Designing a nanobody against a Campylobacter autotransporter barrel domain

The site posed a problem of mixed chemistry: a surface made mostly of beta strands, where aromatic and aliphatic side chains lay among acids and bases, bordered by loops bearing further acids. A binder had to cover the nonpolar patches while accommodating the charges around them. The target was the outer membrane beta-barrel domain of an autotransporter from Campylobacter pinnipediorum, and the binder was a nanobody. Nothing here was measured: the structures were predicted, and every effect on binding was a computational judgment of the modelled interface.

Target sequence: KTKNKLDRMSNNAKFNSTFADIAVDYGYVFQADEDTFVKPIVGLNYSYIKNNEFSERGGLLPIKSDSVTSKSLVAKAGIELRKYVANSNFFYITPAVERELYKQIDDSKINFIGSTNKIVFNADKKKKTYATVSTGADFKLSEALRLNINFGAKTRSKEKYYNGNIGLKYSF

Starting nanobody: QVQLVESGGGLVQAEGSLRLSCLVSGDTFSQDPIGWYRQAPGKQREFVARITNDGNPFYADSVRGRFTISKDNSKKTLYLQMGSLQPEDTAVYYCRLGFEEDYWGQGTQVTVSS

Co-folded model of the target and the binder:
Amino acid sequence: KTKNKLDRMSNNAKFNSTFADIAVDYGYVFQADEDTFVKPIVGLNYSYIKNNEFSERGGLLPIKSDSVTSKSLVAKAGIELRKYVANSNFFYITPAVERELYKQIDDSKINFIGSTNKIVFNADKKKKTYATVSTGADFKLSEALRLNINFGAKTRSKEKYYNGNIGLKYSF
Amino acid sequence: QVQLVESGGGLVQAEGSLRLSCLVSGDTFSQDPIGWYRQAPGKQREFVARITNDGNPFYADSVRGRFTISKDNSKKTLYLQMGSLQPEDTAVYYCRLGFEEDYWGQGTQVTVSS
């Protein structure tokens, strides 16, 4: 569970969010060759996000936004292919499929301060299926330290999402 | 820079058990795949078992179910528990750090009598 406060606007406002995420993954690794490994993976991920209501202060046209809660349950199935090279470095690629099994998303409701009229932005409530791929490289920097570089893509129909990550892992 | 020292070999009767150890001295161990290979007289060196830096064990088909690989990162030691030994398991057993490296041990002789 994580709470965040953000100051995002030239108008003054406080935002509060509550986030909870629970994931369970299972994978089993097979050796396809001396340096090449295959890992089928299945998983479930439940996400809960609540953005509390807020009111802007100052500026020309301050707004109020009602709270929004989102809940989802997503299933995943994929296969990771990993190949080791020199210095125990490795590359990997993980094609997968994700399916929203449960989805509850509140509509956004916003009004200008001093007005009783609300503007409603309807949320997309349809359960969706995505094709995904993740790929990257993992480098041994020392006995205690590894560097990971990861790129991900996620797509369906007219939706495309990309992400990139760089990480360091210290082991003791 | 890295030295690997195997131990625990010897003479054992068929269906017996033996535990091999490989002590790794040097700057690296826990971040590397590490494994066992063996070479019988007149044959090429063959893969026996490996454990990756993530801790996942893998075995050649000929030893699966009979051998168990493990490691202890704090002691920088790799182990091979060999059970249900047969005469065809007779070989010099080597440990190897990584994949394309010259990091091999000197080997330890395992002899299985019928």

Residues were numbered sequentially along each chain, without an antibody numbering scheme. In the starting model, the nanobody's CDR1 loop lay against target Ser88, Lys140, Glu143 and Arg146. CDR2 covered the strands around target Val29, Phe37, Arg82 and Tyr84, and CDR3 reached target Glu34 and Asp35. Each trial mutated the best design so far, called the template, and was compared with it.

The first trial changed Asp27 to Glu in CDR1 and Phe99 to Tyr in CDR3, and computed binding went down sharply. Asp27 had only grazed target Glu143, whereas Phe99 had packed against target Glu34, Asp35 and Tyr84. An added hydroxyl may have fitted poorly there, but the variant had no reliable pose and the two effects could not be separated.

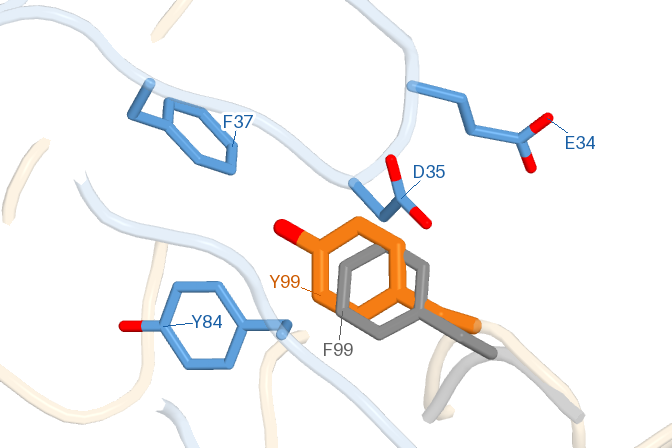
Phe99 to Tyr near target Glu34, Asp35, Phe37 and Tyr84, with the old side chain gray, the new one orange and target residues blue. In every panel, a dashed line is a polar contact in that particular model; the description keeps to bonds found in a majority of the models.

Asn56 to Trp and Phe58 to Thr, both in CDR2, together outperformed the template in silico. Asn56 had touched only target Val29, while the larger indole also reached Lys39. Thr58 gave up the phenyl ring's contact with target Phe30, kept Val29, Gln31 and Phe37, and added a hydrogen bond to Gln31. Binder Thr52 also gained packing against target Tyr84. Either mutation could have supplied the gain, and both entered the template.

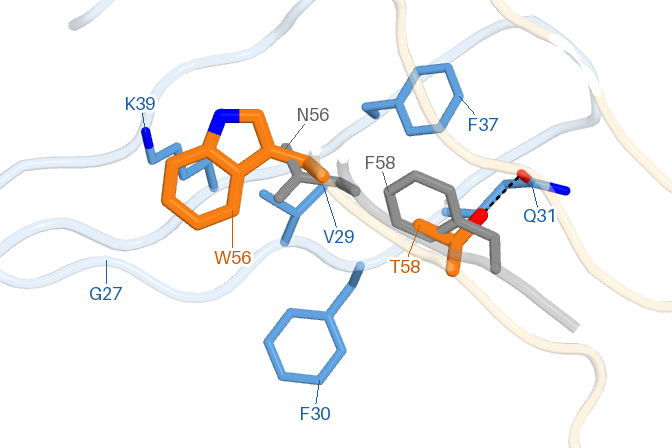
Asn56 to Trp and Phe58 to Thr, with target Val29, Phe30, Gln31, Phe37 and Lys39.

Pairing Asp54 to Pro in CDR2 with Glu100 to Asp in CDR3 was predicted to destabilize the complex severely. Asp54 had formed a salt bridge with target Arg82, and Glu100 a hydrogen bond to the backbone of target Asn87. Proline removed a charge and restricted the backbone, while aspartate shortened the reach. Either might explain why no dependable pose emerged.

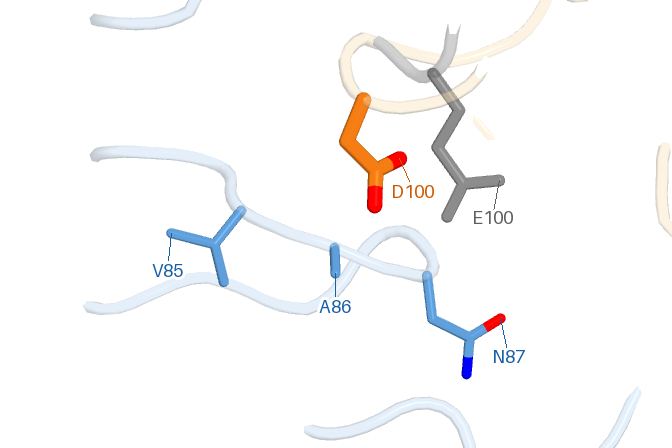
Glu100 to Asp beside target Val85, Ala86 and Asn87.

Trp56 to Val, made alone, greatly diminished predicted binding. The indole had spanned target Val29 and Lys39, and the valine variant could not be placed with confidence. A small branched side chain probably covered too little of the strand surface, so hydrophobicity alone seemed insufficient.

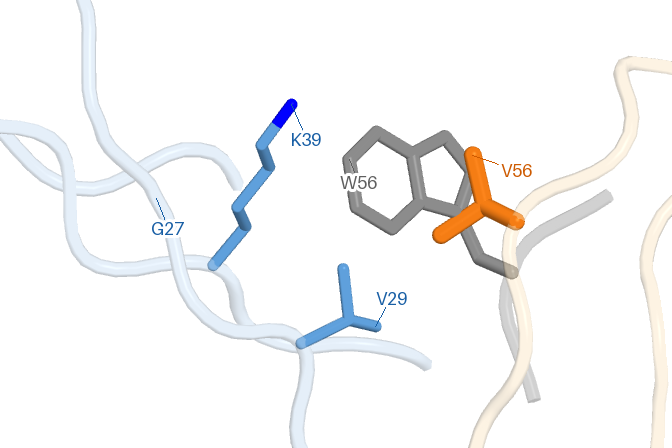
Trp56 to Val near target Gly27, Val29 and Lys39.

Next came Asp54 to Tyr with Phe99 to Glu, a combination expected to hurt badly. It removed the acid paired with target Arg82 and replaced the ring resting on target Glu34, Asp35, Phe37 and Tyr84 with a carboxylate. Repulsion from those two acids was plausible, although no trustworthy pose was available to show it.

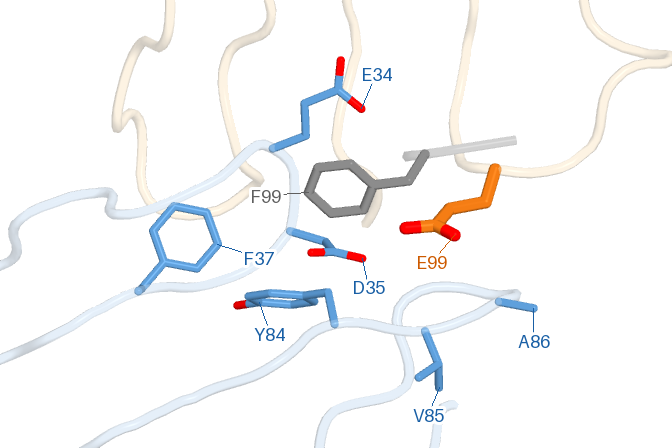
Phe99 to Glu among target Glu34, Asp35, Phe37 and Tyr84.

With Phe99 to Lys, computed binding went down. Lysine still lay against target Glu34 and Asp35 but formed no salt bridge, and it lost Phe37 and Tyr84. Binder Arg50 also lost its hydrogen bond to target Gln31, and Thr58 its contact with Val29. Aromatic packing apparently mattered more here than a complementary charge.

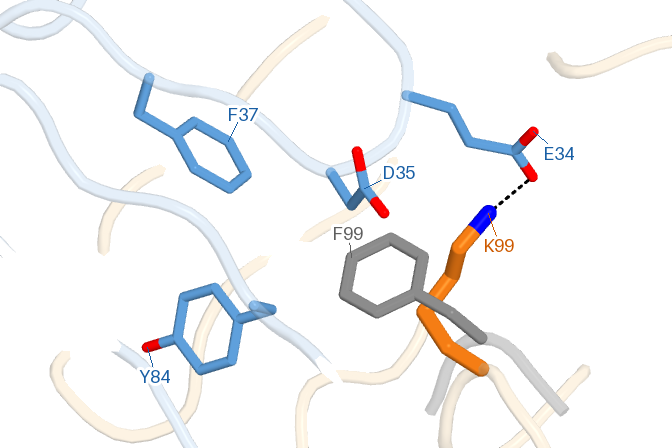
Phe99 to Lys among target Glu34, Asp35, Phe37 and Tyr84.

Phe29 to Leu in CDR1 left predicted binding about the same. Neither residue held a steady contact with the target in this comparison, which fitted the lack of effect. The template kept its phenylalanine.

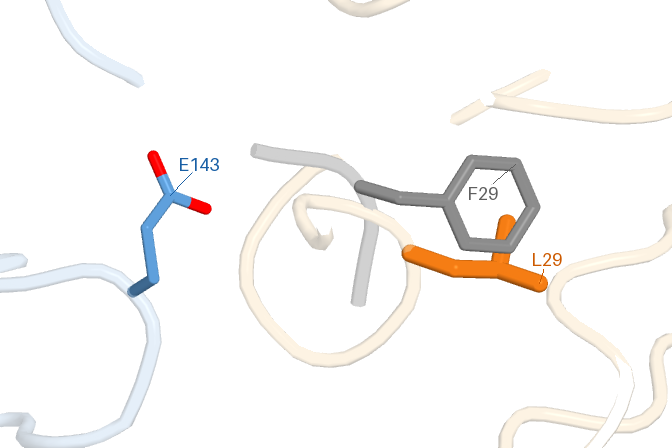
Phe29 to Leu, with target Glu143.

Arg50 to Asn in CDR2 was predicted to boost binding. Arginine had hydrogen bonded to target Gln31 and the backbone of Glu34, whereas asparagine merely brushed Gln31 and Phe37. Elsewhere, binder Arg64 gained a hydrogen bond to target Tyr28, and binder Glu100 packed on target Val85 while moving close to the like charge of Asp35. The local contacts did not explain the gain, though a shorter side chain may have let the nanobody settle differently. Asn50 was carried forward.

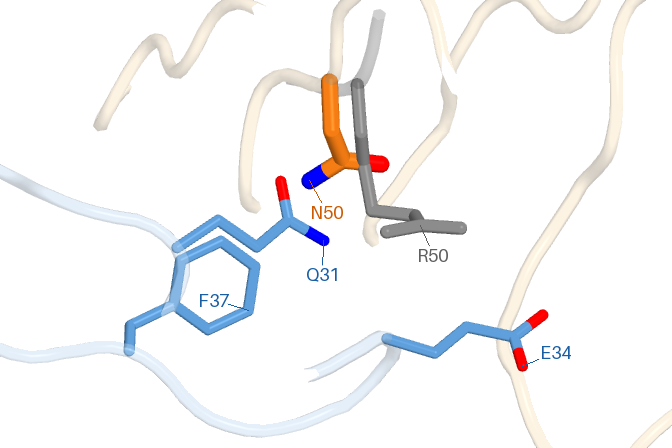
Arg50 to Asn near target Gln31, Glu34 and Phe37.

Pro33 to Lys in CDR1, combined with Phe99 to Tyr, underperformed by a wide margin in silico. Pro33 had packed on target Tyr84 and Ser88; Lys33 instead formed salt bridges with Glu34 and Asp35 and a backbone hydrogen bond to Ser88. Tyr99 left the phenylalanine's patch and touched only Ser88. Binder Phe47 came away from target Gln31, and Ser30 lost its bond to the Glu143 backbone. The new salt bridges apparently could not offset this rearrangement.

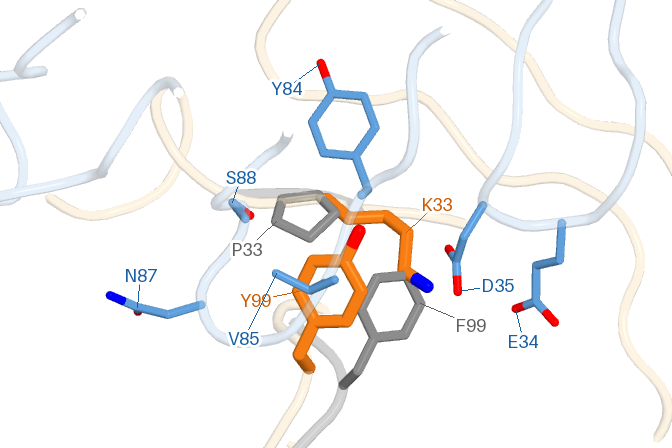
Pro33 to Lys and Phe99 to Tyr near target Glu34, Asp35, Tyr84 and Ser88, with the old binder laid onto the new pose.

Changing Asp32 to Tyr in CDR1 made little computed difference. Aspartate's salt bridge to target Lys140 and hydrogen bond to Ser88 gave way to a hydrogen bond with Asn87 and packing on all three. Binder Gln31 gained hydrogen bonds, while Thr28 and Ser30 each lost one. The exchanges seemed to cancel, and Asp32 stayed.

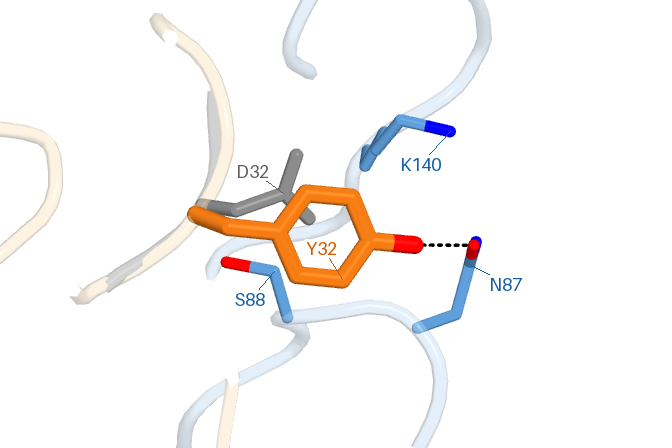
Asp32 to Tyr beside target Asn87, Ser88 and Lys140.

Asp27 to Asn together with Gly98 to Thr in CDR3 was expected to hurt. Position 27 still only skimmed target Glu143, and Thr98 made marginal contact with target Glu34 where glycine had made no steady one. Binder Glu100 gained a salt bridge to target Lys140, but CDR1 lost hydrogen bonds to Lys140 and the Glu143 backbone, along with packing on Ser88. That loosening may have been the cost, though neither mutation could be singled out.

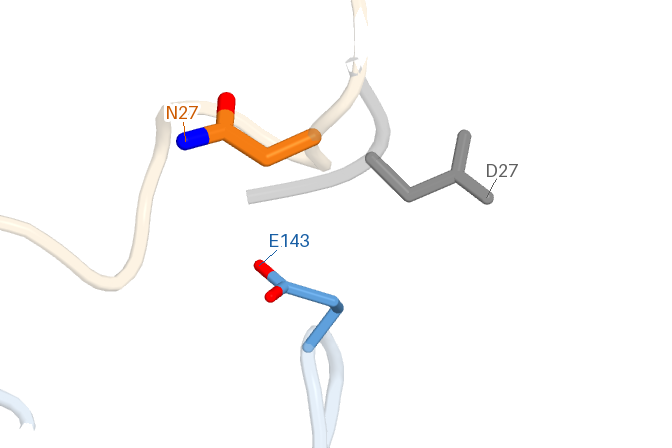
Asp27 to Asn near target Glu143.

Asp54 to Asn was predicted to destabilize the complex strongly. The amide kept nearly the same shape but lacked the charge that had paired with target Arg82, and the model found no convincing pose. This single mutation suggested that the salt bridge was an anchor, consistent with the earlier proline and tyrosine variants.

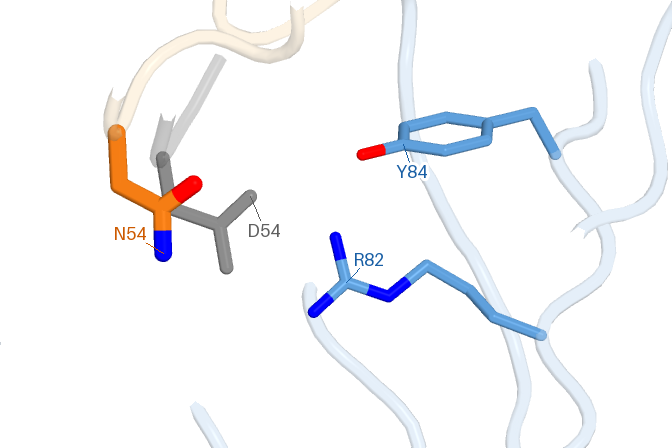
Asp54 to Asn near target Arg82 and Tyr84, with the variant laid onto the earlier design's pose.

Computed binding went up with Pro57 to Ile in CDR2. Both residues had only a glancing contact with target Val29, so the contacts offered no explanation. Releasing proline's backbone constraint may have helped the neighboring Trp56 and Thr58 to seat. Ile57 joined the template.

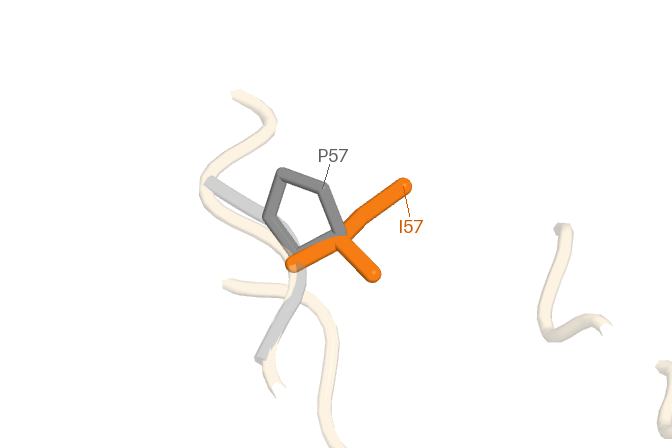
Pro57 to Ile, with no target residue close enough to be drawn.

Asp27 to Glu, now on its own, had no appreciable predicted effect and was not kept. Both acids stayed at the fringe of target Glu143. Although the template had changed since, this pointed to Tyr99 as the likelier cause of the first trial's loss.

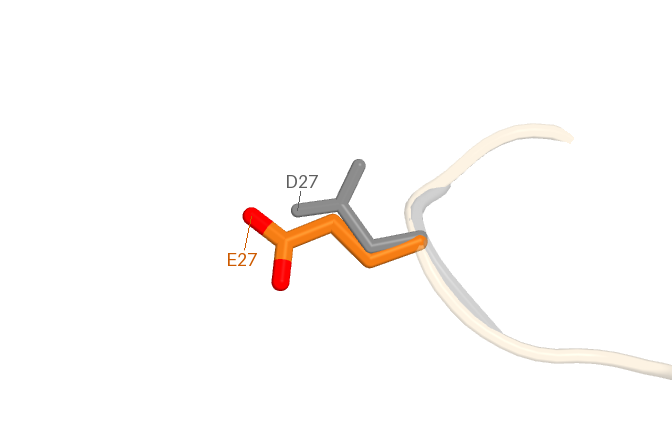
Asp27 to Glu, with no target residue near enough to appear.

Asp32 to Tyr with Trp56 to Lys diminished predicted binding drastically, leaving no credible pose. Asp32 had paired with target Lys140, and Trp56 by now covered target Val29, Phe37, Lys39, Glu80 and Arg82. Since Tyr32 had been tolerated earlier, Lys56 was the stronger suspect: it removed the broad ring and brought a positive charge toward two basic residues.

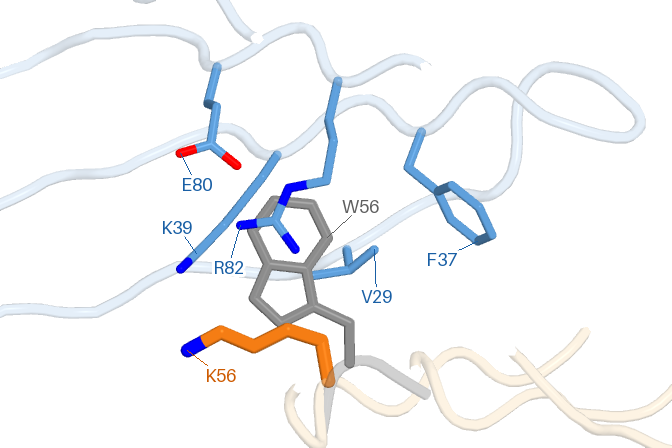
Trp56 to Lys among target Val29, Phe37, Lys39, Glu80 and Arg82.

Glu100 to Asn and Glu101 to Asp in CDR3 performed on a par with the template in silico and were not adopted. Asn100 removed the like charge near target Asp35 but loosened the packing on Val85 and Ala86, perhaps an even trade. Asp101 preserved the hydrogen bond to the backbone of target Asn87.

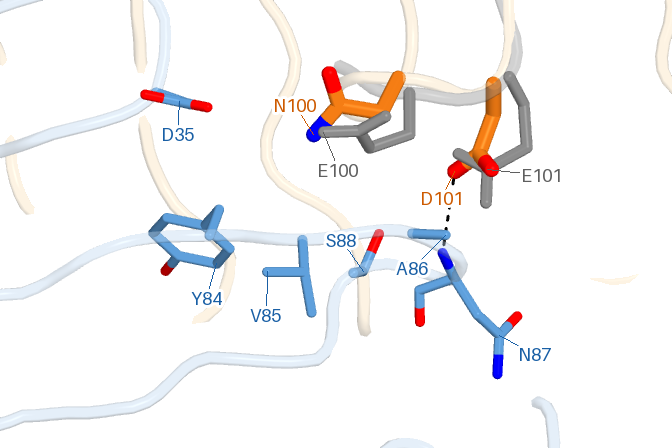
Glu100 to Asn and Glu101 to Asp near target Asp35, Val85, Ala86 and Asn87.

The best design carried Arg50 to Asn, Asn56 to Trp, Pro57 to Ile and Phe58 to Thr, all in CDR2. It far outperformed the starting nanobody in silico, with a confidently modelled interface.

Final nanobody: QVQLVESGGGLVQAEGSLRLSCLVSGDTFSQDPIGWYRQAPGKQREFVANITNDGWITYADSVRGRFTISKDNSKKTLYLQMGSLQPEDTAVYYCRLGFEEDYWGQGTQVTVSS

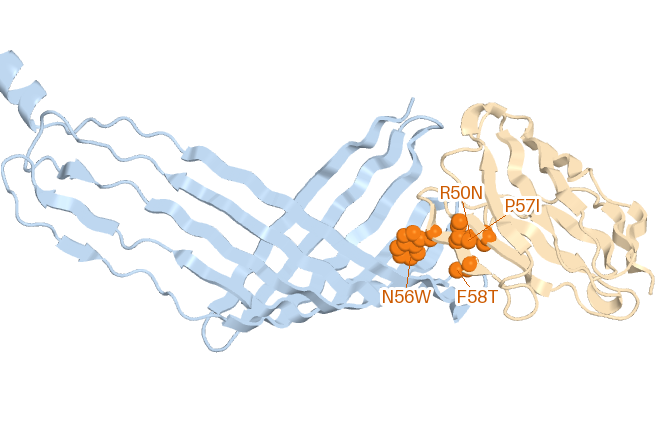
The final complex, with the target pale blue, the binder pale orange and side chains that differ from the start as orange spheres.

Overall, the predictions favored an acid at binder position 54 facing target Arg82, a broad aromatic at 56 across target Val29, Phe37 and Lys39, and phenylalanine at 99 against target Phe37, Tyr84 and the acidic loop. They also favored Asn50, Ile57 and, at least alongside Trp56, a small hydrogen-bonding threonine at 58. Binder residues 28 to 33 supplied a largely polar network around target Ser88, Lys140, Glu143 and Arg146, with some tolerance at 29 and 32, as there was at 27, 100 and 101. The changes to avoid, by these predictions, were neutralizing Asp54, giving up the ring at 56, and adding a charge or probably even a hydroxyl at 99. New salt bridges did not rescue designs that lost their established packing.